A nanobody against acyl carrier protein

The target is acyl carrier protein from Gammaproteobacteria: MNDTTIIEQPTIEEIQTETKKLLAKRLSITESEVDLNKTFTGYGLDSIDAITLIGDLEDQYDIELPSTLLWDFNNINEMAEYVANNFKDLTL

The starting nanobody, numbered sequentially along its chain: QVQLQESGGGLVQPGGSLRLSCAASGSIFDALLLGWYRQAPGKQRELVAAIVGDDKTDYADSVKGRFTISRDNAKNTVYLQMNSLKPEDTAVYYCTAIYKDDRGPYWGQGTQVTVSS

A model of the two together, with the target as the first chain:
């Protein structure tokens, strides 16, 4: 292998797992209570919560995410797919 | 540090209108979120309306179609137009903002809105 600067992209599953942790922490629920297909609005996540969670994901992966990320996607599965598939373009 | 100052609250009859203003001490151009929250006595502070990014808006279900959030970047001011006011809209209304670099959230001191006959 001759790649010396491979930027390791997270998998969809890794992003799902980290997002579950962050959401559970913010809502004071357990990770097992987080359903990857439930809508963000279904959790009662308000706008400040959403922006804060996006910022936490940006910090976790050293990337820049749209501030509208959690409004553009319905659930963790769809959001995680976007972030994983576009990770290289989101890297600063 | 960002300072936010609300104005425009007051007493109004049911069915009336008020326009709230929130003046920011600095630029709001790059804000990630500009918003209004409210808190009634004995209740938790709740979202009323927010502008997310440039033009995505988010409203509480209880105010959709009656309230409109807007902003004037040149004046560094956020507005809340409140129409068809109801007694359940009675609360202290707080302006809030989140920024990219100095995150926040930052909060104003609040302005009282009372809807009573």
């Amino acid at each position: 292998m001759n790649d010396t600067t491979i930027i390791e992209q997270p998998t969809i599953e890794e992003i799902q797992t980290e997002t579950k942790k962050l959401l559970a922490k913010r809502l004071s629920i357990t990770e097992s209570e987080v359903d990857l297909n439930k809508t963000f609005t279904g959790y009662g996540l308000d706008s400040i919560d959403a922006i804060t969670l996006i910022g936490d994901l940006e910090d976790q992966y050293d990337i820049e995410l749209p501030s509208t990320l959690l409004w553009d996607f319905n659930n963790i599965n769809e959001m995680a797919e976007y972030v994983a598939n576009n990770f290289k373009d989101l890297t600063l | 540090q960002v300072q936010l100052q609300e104005s425009g609250g007051g007493l109004v009859q049911p069915g009336g209108s008020l326009r709230l203003s929130c003046a920011a001490s600095g630029s709001i151009f790059d804000a990630l979120l500009l918003g209004w929250y409210r808190q009634a006595p004995g209740k938790q502070r709740e979202l009323v309306a927010a502008i997310v990014g440039d033009d995505k808006t988010d409203y509480a279900d209880s105010v959709k179609g009656r309230f409109t959030i807007s902003r004037d970047n040149a004046k560094n001011t956020v507005y809340l137009q409140m129409n068809s006011l109801k007694p359940e809209d009675t609360a202290v209304y707080y302006c809030t903002a989140i920024y990219k670099d100095d995150r926040g959230p930052y909060w104003g001191q609040g302005t009282q809105v009372t809807v009573s006959s």

The structures and effects described here are all model predictions, and none has been tested in an experiment.

We begin with the swaps L33W and V52T. The binder's Leu33, in CDR1, rests against target Ser47, Ile48 and Ile51, while its Val52, in CDR2, touches target Thr68 and Trp71. Predicted binding is much weaker, and the model finds no reliable placement for the variant. Tryptophan may be too bulky here, or threonine's hydroxyl may suit a nonpolar contact poorly.

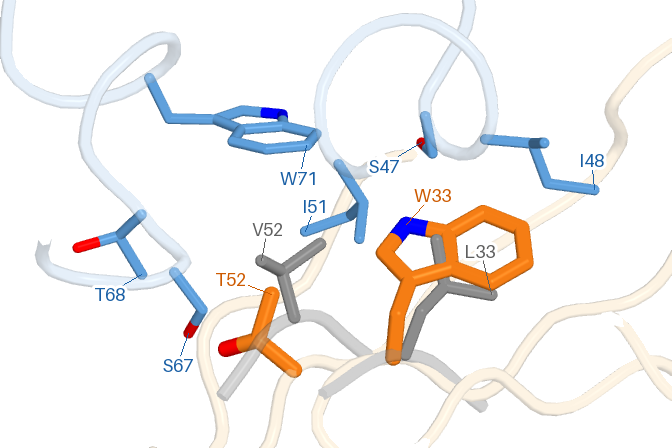
L33W and V52T overlaid on the earlier pose near target Ile51 and Trp71, with old side chains gray, new ones orange and target residues blue. The close-ups each come from a single predicted structure, whose polar contacts are dashed; the text goes by what most predictions agree on, which may be fewer bonds.

Round two combines G53P and D58G in CDR2. Gly53 only grazes target Ser67, whereas Asp58 hydrogen-bonds to target Ser47 and Trp71. This variant is predicted to bind far more weakly. Pro53 does reach Ser67, but Gly58 holds nothing steadily, and the binder's Leu32 loses Ser67 while its Val52 and Lys56 lose Thr68. Trading rigidity between these positions may distort the loop.

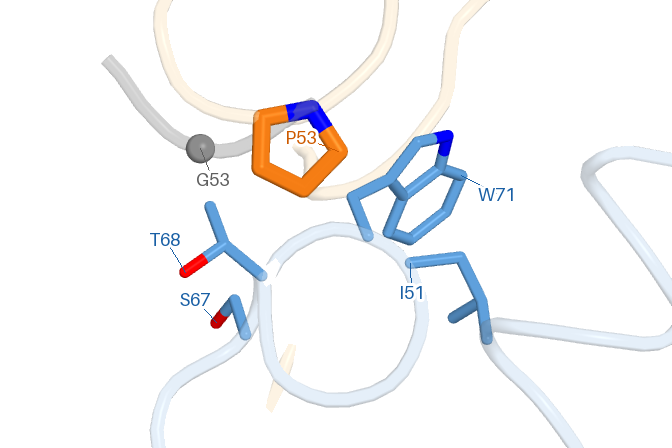
G53P beside target Ser67 and Thr68.

Next come L32Y and D58P. Leu32, in CDR1, lies against target Ile51 and Ser67, and Asp58 has the hydrogen bonds we just met. Again predicted binding is much weaker, with no dependable pose. An aromatic ring might crowd position 32, and proline could strain the backbone at 58.

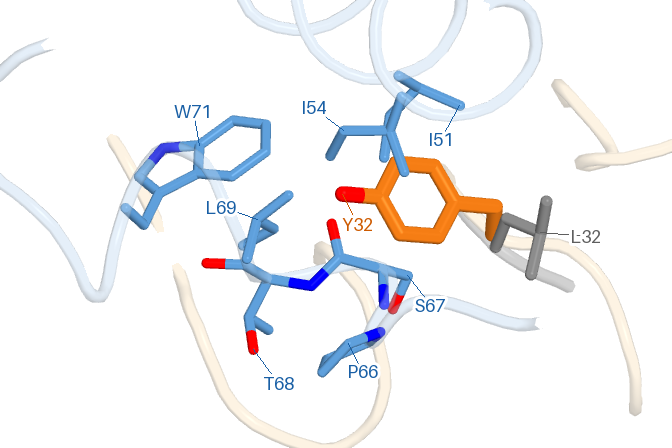
L32Y overlaid on the earlier pose, near target Ile51 and Ser67.

In round four, V52G and G53E alter the valine that meets target Thr68 and Trp71 and the glycine near target Ser67. The model predicts far weaker binding and cannot settle on a complex. Plausibly, the cost comes from removing a nonpolar side chain, or from bringing negative charge toward an acidic target.

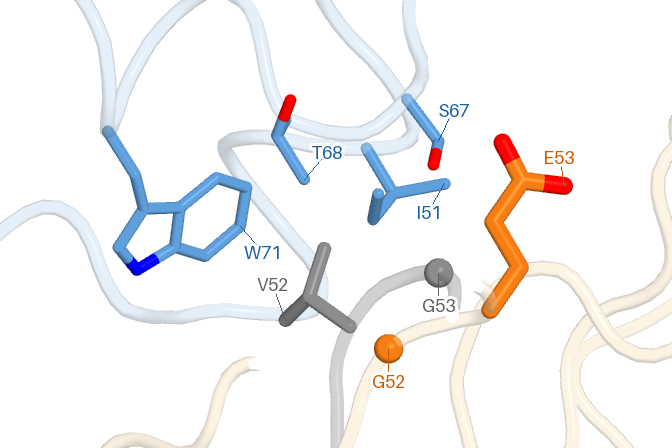
V52G and G53E overlaid on the earlier pose, near target Ser67, Thr68 and Trp71.

Now we move to CDR3, with I98L and P105D. Ile98 covers target Ile48 and Ile51, and Pro105 also leans on Ile48. The pair is predicted to bind much more weakly, and its placement is uncertain. Aspartate beside a greasy isoleucine is a likely problem, though leucine's different branching could matter too.

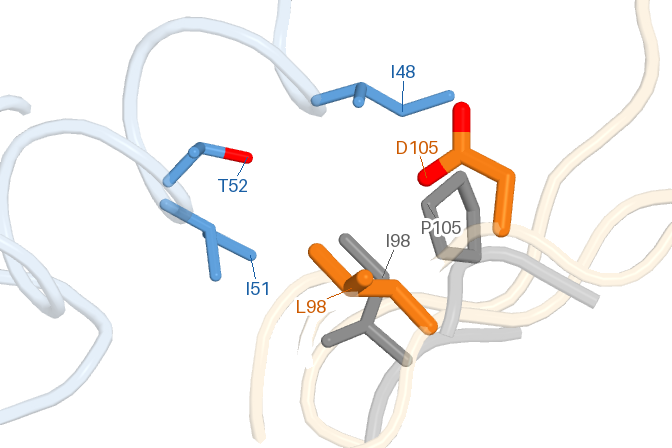
I98L and P105D with target Ile48, Ile51 and Thr52.

Round six tries L32W and D58G, replacing the leucine against target Ile51 and Ser67 and the aspartate bonded to target Ser47 and Trp71. Predicted binding is far weaker, and no convincing pose emerges. A large ring at 32 may fit badly, but glycine also leaves position 58 without a side chain.

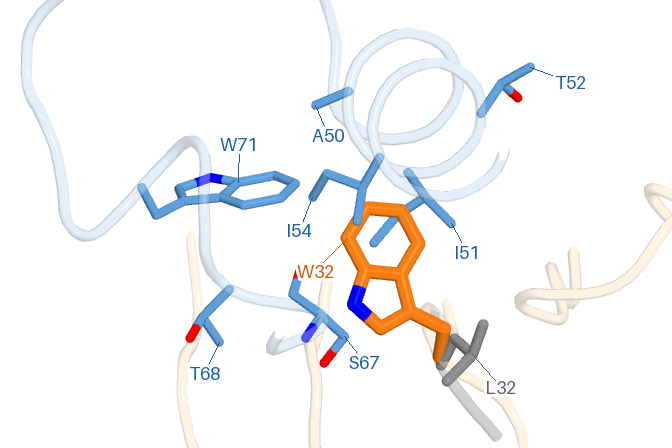
L32W overlaid on the earlier pose, near target Ile51, Ile54 and Ser67.

Then we have K100R and R103W in CDR3. Lys100 forms a salt bridge with target Glu64, and Arg103 forms one with target Asp59. The result is weaker predicted binding, so the starting sequence remains our working design. The pose shifts: Arg100 now meets target Ile48, Trp103 meets target Thr41, and the binder's Lys56 leaves Trp71. Losing the charge at 103 may have freed the loop from its acidic partners.

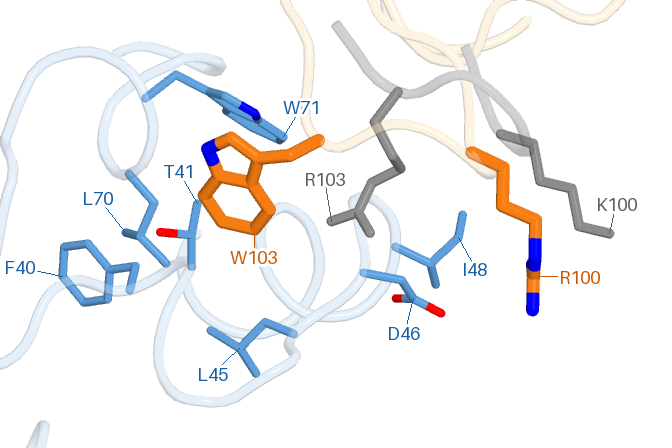
R103W and K100R near target Thr41 and Ile48, with the old binder overlaid on the new pose.

Round eight pairs K56T with K100R. Lys56, in CDR2, lies along target Thr68 and Trp71 and pairs with target Asp72, while Lys100 pairs with target Glu64. This time predicted binding is stronger, and both swaps enter the working design. Thr56 keeps only the Trp71 contact. Arg100 stays against Glu64 and makes a salt bridge with target Glu58, perhaps helped by its longer reach, though we cannot assign the gain to either swap alone.

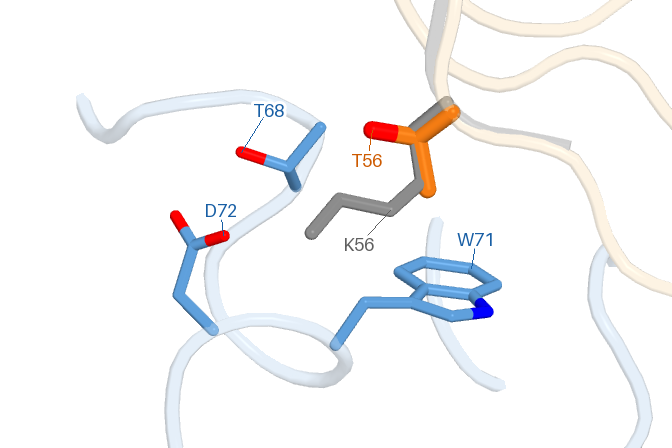
K56T beside target Thr68, Trp71 and Asp72.

From this new base we try V52N and R103F. Val52 now touches target Ser67, Thr68 and Trp71, and Arg103 lies over target Gly55 while pairing with Asp59. The variant is predicted to bind far more weakly, without a trustworthy pose. Both swaps look mismatched, putting a polar amide at a nonpolar contact and an uncharged ring beside an acid.

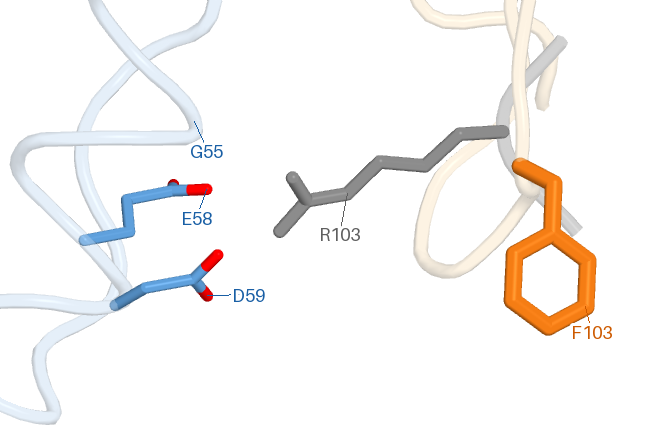
R103F overlaid on the earlier pose, near target Gly55, Glu58 and Asp59.

Round ten brings V52G and D58Y, on the valine and the hydrogen-bonding aspartate that both meet target Trp71. Much weaker binding is predicted, and the docking is unresolved. Glycine probably leaves a gap, and tyrosine may be too large for the space by the tryptophan.

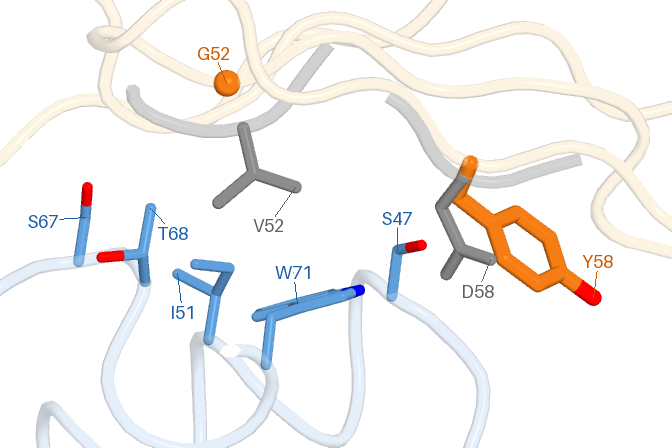
V52G and D58Y overlaid on the earlier pose, near target Ser47, Thr68 and Trp71.

Consider R100Y with P105L. Arg100 engages target Glu58 and Glu64, and Pro105 sits against target Ile48. Here predicted binding is far weaker. Leu105 still touches Ile48, but Tyr100 merely brushes Glu64. The binder's Arg103 also loses Asp59, and its Leu32 comes away from Ile51 and Ser67. Lost charge, or lost proline stiffness, may loosen more than the edited sites.

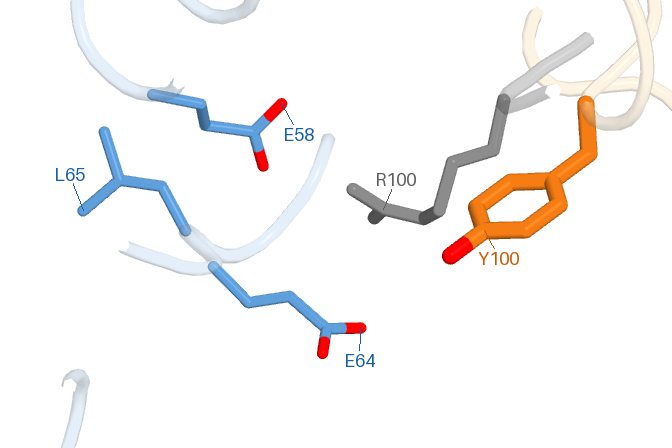
R100Y beside target Glu58, Glu64 and Leu65.

Round twelve takes R103N with P105L, changing the arginine at target Gly55 and Asp59 and the proline at target Ile48. This pair is predicted to bind more weakly. Leu105 keeps Ile48, but Asn103 finds no lasting partner. The binder's Arg100 lets go of Glu58 and Glu64, and its Leu32 loses Ser67. The arginines may help hold each other in place, although Leu105 could also be responsible.

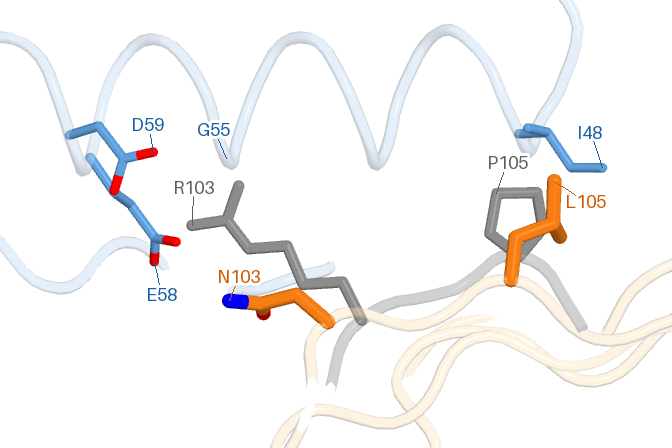
R103N and P105L with target Ile48, Gly55 and Asp59.

Next are D58E and R100Y. The binder's Asp58 bonds to target Ser47 and Trp71, and its Arg100 pairs with the target's Glu58. Predicted binding becomes much weaker, with no clear pose. Glutamate may overshoot the hydrogen bonds that aspartate made, and tyrosine cannot replace a salt bridge.

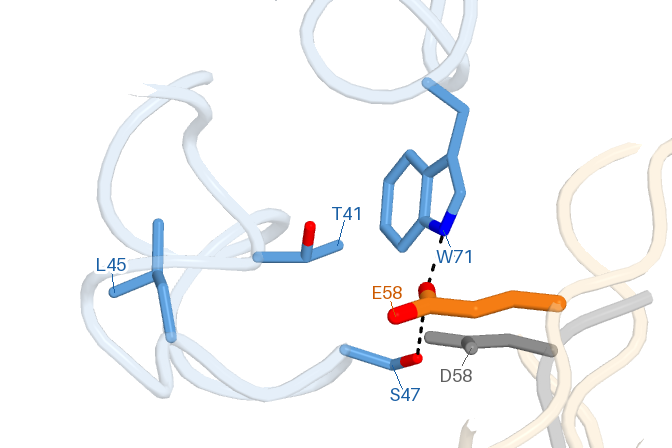
D58E near target Ser47 and Trp71.

In round fourteen, R100H and R103H replace the arginines that face target Glu58, Glu64 and Asp59. The model predicts weaker binding. Neither histidine keeps a stable contact with the target. Histidine is shorter and mostly uncharged at neutral pH, which probably makes it a poor substitute along this acidic stretch.

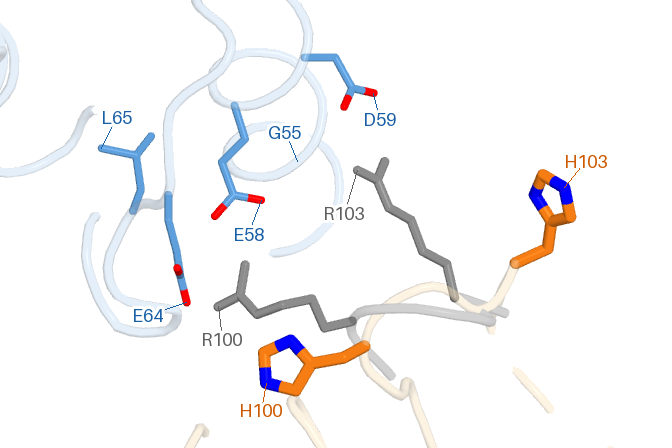
R100H and R103H with target Glu58, Asp59 and Glu64.

Now take L33R and P105I. Leu33 contacts target Ser47, Ile48 and Ile51, and Pro105 shares Ile48. The variant is predicted to bind much more weakly and cannot be placed with confidence. Arginine at 33 would probably bury a charge among isoleucines, and replacing proline may reshape CDR3.

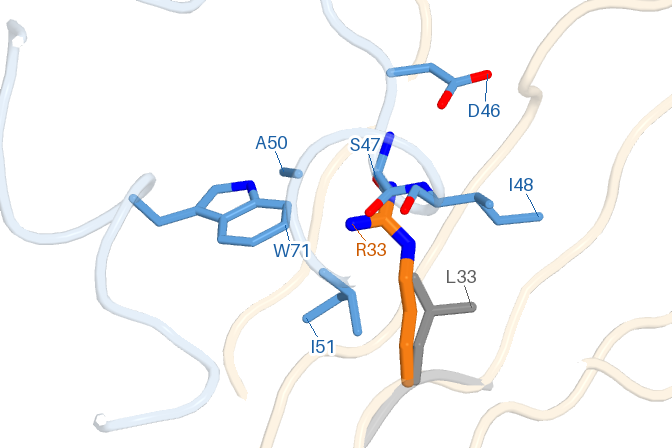
L33R overlaid on the earlier pose, near target Ser47, Ile48 and Ile51.

Round sixteen combines L32R and D58L. Leu32 rests on target Ile51 and Ser67, and Asp58 hydrogen-bonds to target Ser47 and Trp71. Predicted binding is stronger, and the working design takes both swaps. Arg32 keeps leucine's contacts, adds a salt bridge to target Glu58, and hydrogen-bonds to Ser67 and the backbone of target Leu65. Leu58 lies against Trp71.

Elsewhere, the binder's Arg103 gains target Asp56 and the backbone of target Thr52. There are losses too: its Leu33 leaves Ile48, its Tyr37 loses a hydrogen bond to that residue's backbone, and its Thr56 leaves Trp71. Arginine's flexible stem may stand in for leucine while its tip reaches polar partners, and removing an aspartate may suit an acidic target. Either could explain the gain.

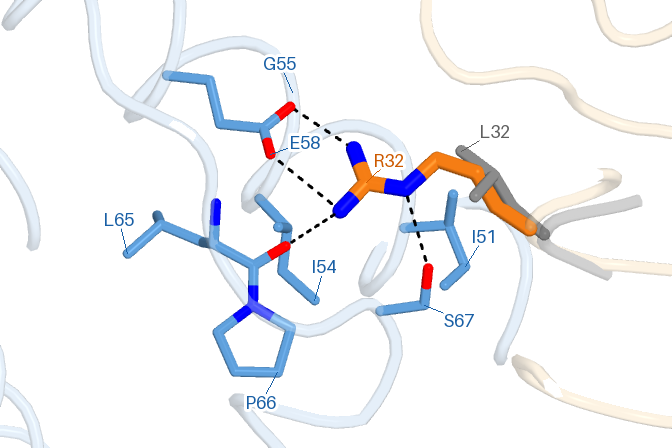
L32R with target Ile51, Glu58, Leu65 and Ser67.

On that background we try L58Y and R103D. Leu58 touches target Trp71, while Arg103 reaches target Thr52, Gly55, Asp56 and Asp59. Far weaker binding is predicted. Tyr58 still meets Trp71, but Asp103 has no steady partner. The binder's Tyr37 regains its backbone bond, and its Thr56 and Asp102 pick up Thr68 and Gly55, evidently without making up the loss. Repulsion between Asp103 and the target's aspartates is the likeliest cause.

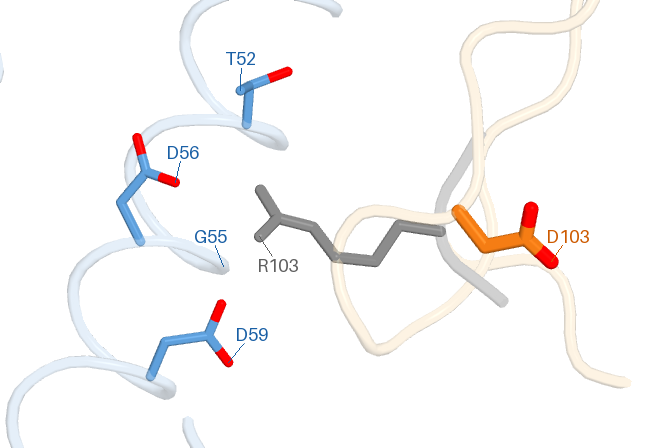
R103D facing target Thr52, Gly55, Asp56 and Asp59.

Round eighteen applies L33S and L58V. Leu33 lies against target Ser47 and Ile51, and Leu58 against target Trp71. This variant is predicted to bind more weakly. Ser33 keeps only Ile51, and Val58 still reaches Trp71. The binder's Tyr37 and Pro105 regain the hydrogen bond and contact they once had at Ile48, and its Leu47 touches target Asp46. The contacts alone do not clearly explain the decline, but smaller side chains may fill the interface less well.

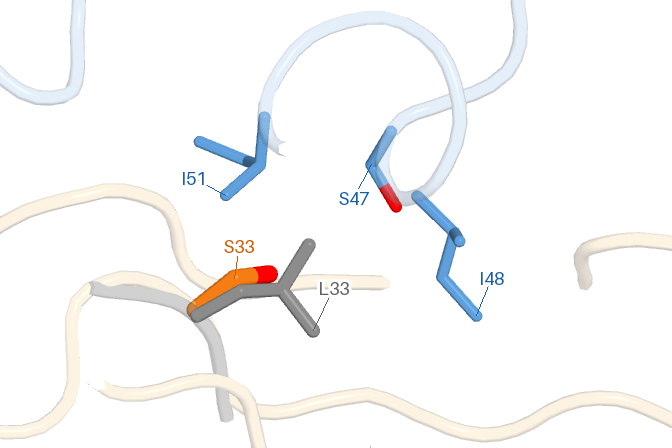
L33S beside target Ser47, Ile48 and Ile51.

The best design overall is therefore the one from round sixteen, carrying L32R, K56T, D58L and K100R. It is predicted to bind far more tightly than the starting nanobody, with a confidently modelled interface.

Its sequence is: QVQLQESGGGLVQPGGSLRLSCAASGSIFDARLLGWYRQAPGKQRELVAAIVGDDTTLYADSVKGRFTISRDNAKNTVYLQMNSLKPEDTAVYYCTAIYRDDRGPYWGQGTQVTVSS

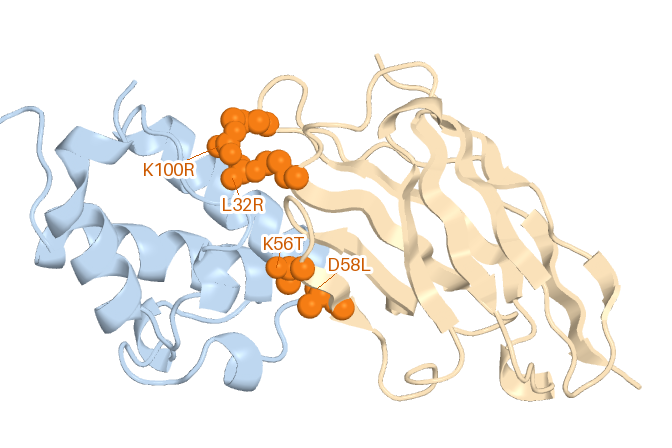
The final complex, with the target pale blue, the binder pale orange and the side chains that differ from the start as orange spheres.

So what does this target want? The predictions favor nonpolar side chains of moderate size over its exposed hydrophobic residues. The binder's Leu33, Ile98 and framework Trp107 cover target Ile48 and Ile51 between them, and its Val52 and Leu58 meet target Trp71. Framework Tyr37, never swapped, also touches Ile48 and hydrogen-bonds to target Asp46 and Ser47.

Beside that patch, the predictions favor long, positively charged side chains. The binder's Arg32 and Arg100 converge on target Glu58 and the Leu65 backbone, and its Arg103 pairs with target Asp56 and Asp59.

Because the swaps came in pairs, the cautions apply to positions only by inference. The predictions argue against removing the positive charge at binder positions 100 or 103, putting aromatic rings at 32, 33 or 58, using glycine or polar residues at 52, and replacing Pro105. Positive charge appears to help where it can reach the target's acids, while the isoleucines and tryptophan are best met with closely fitting nonpolar side chains.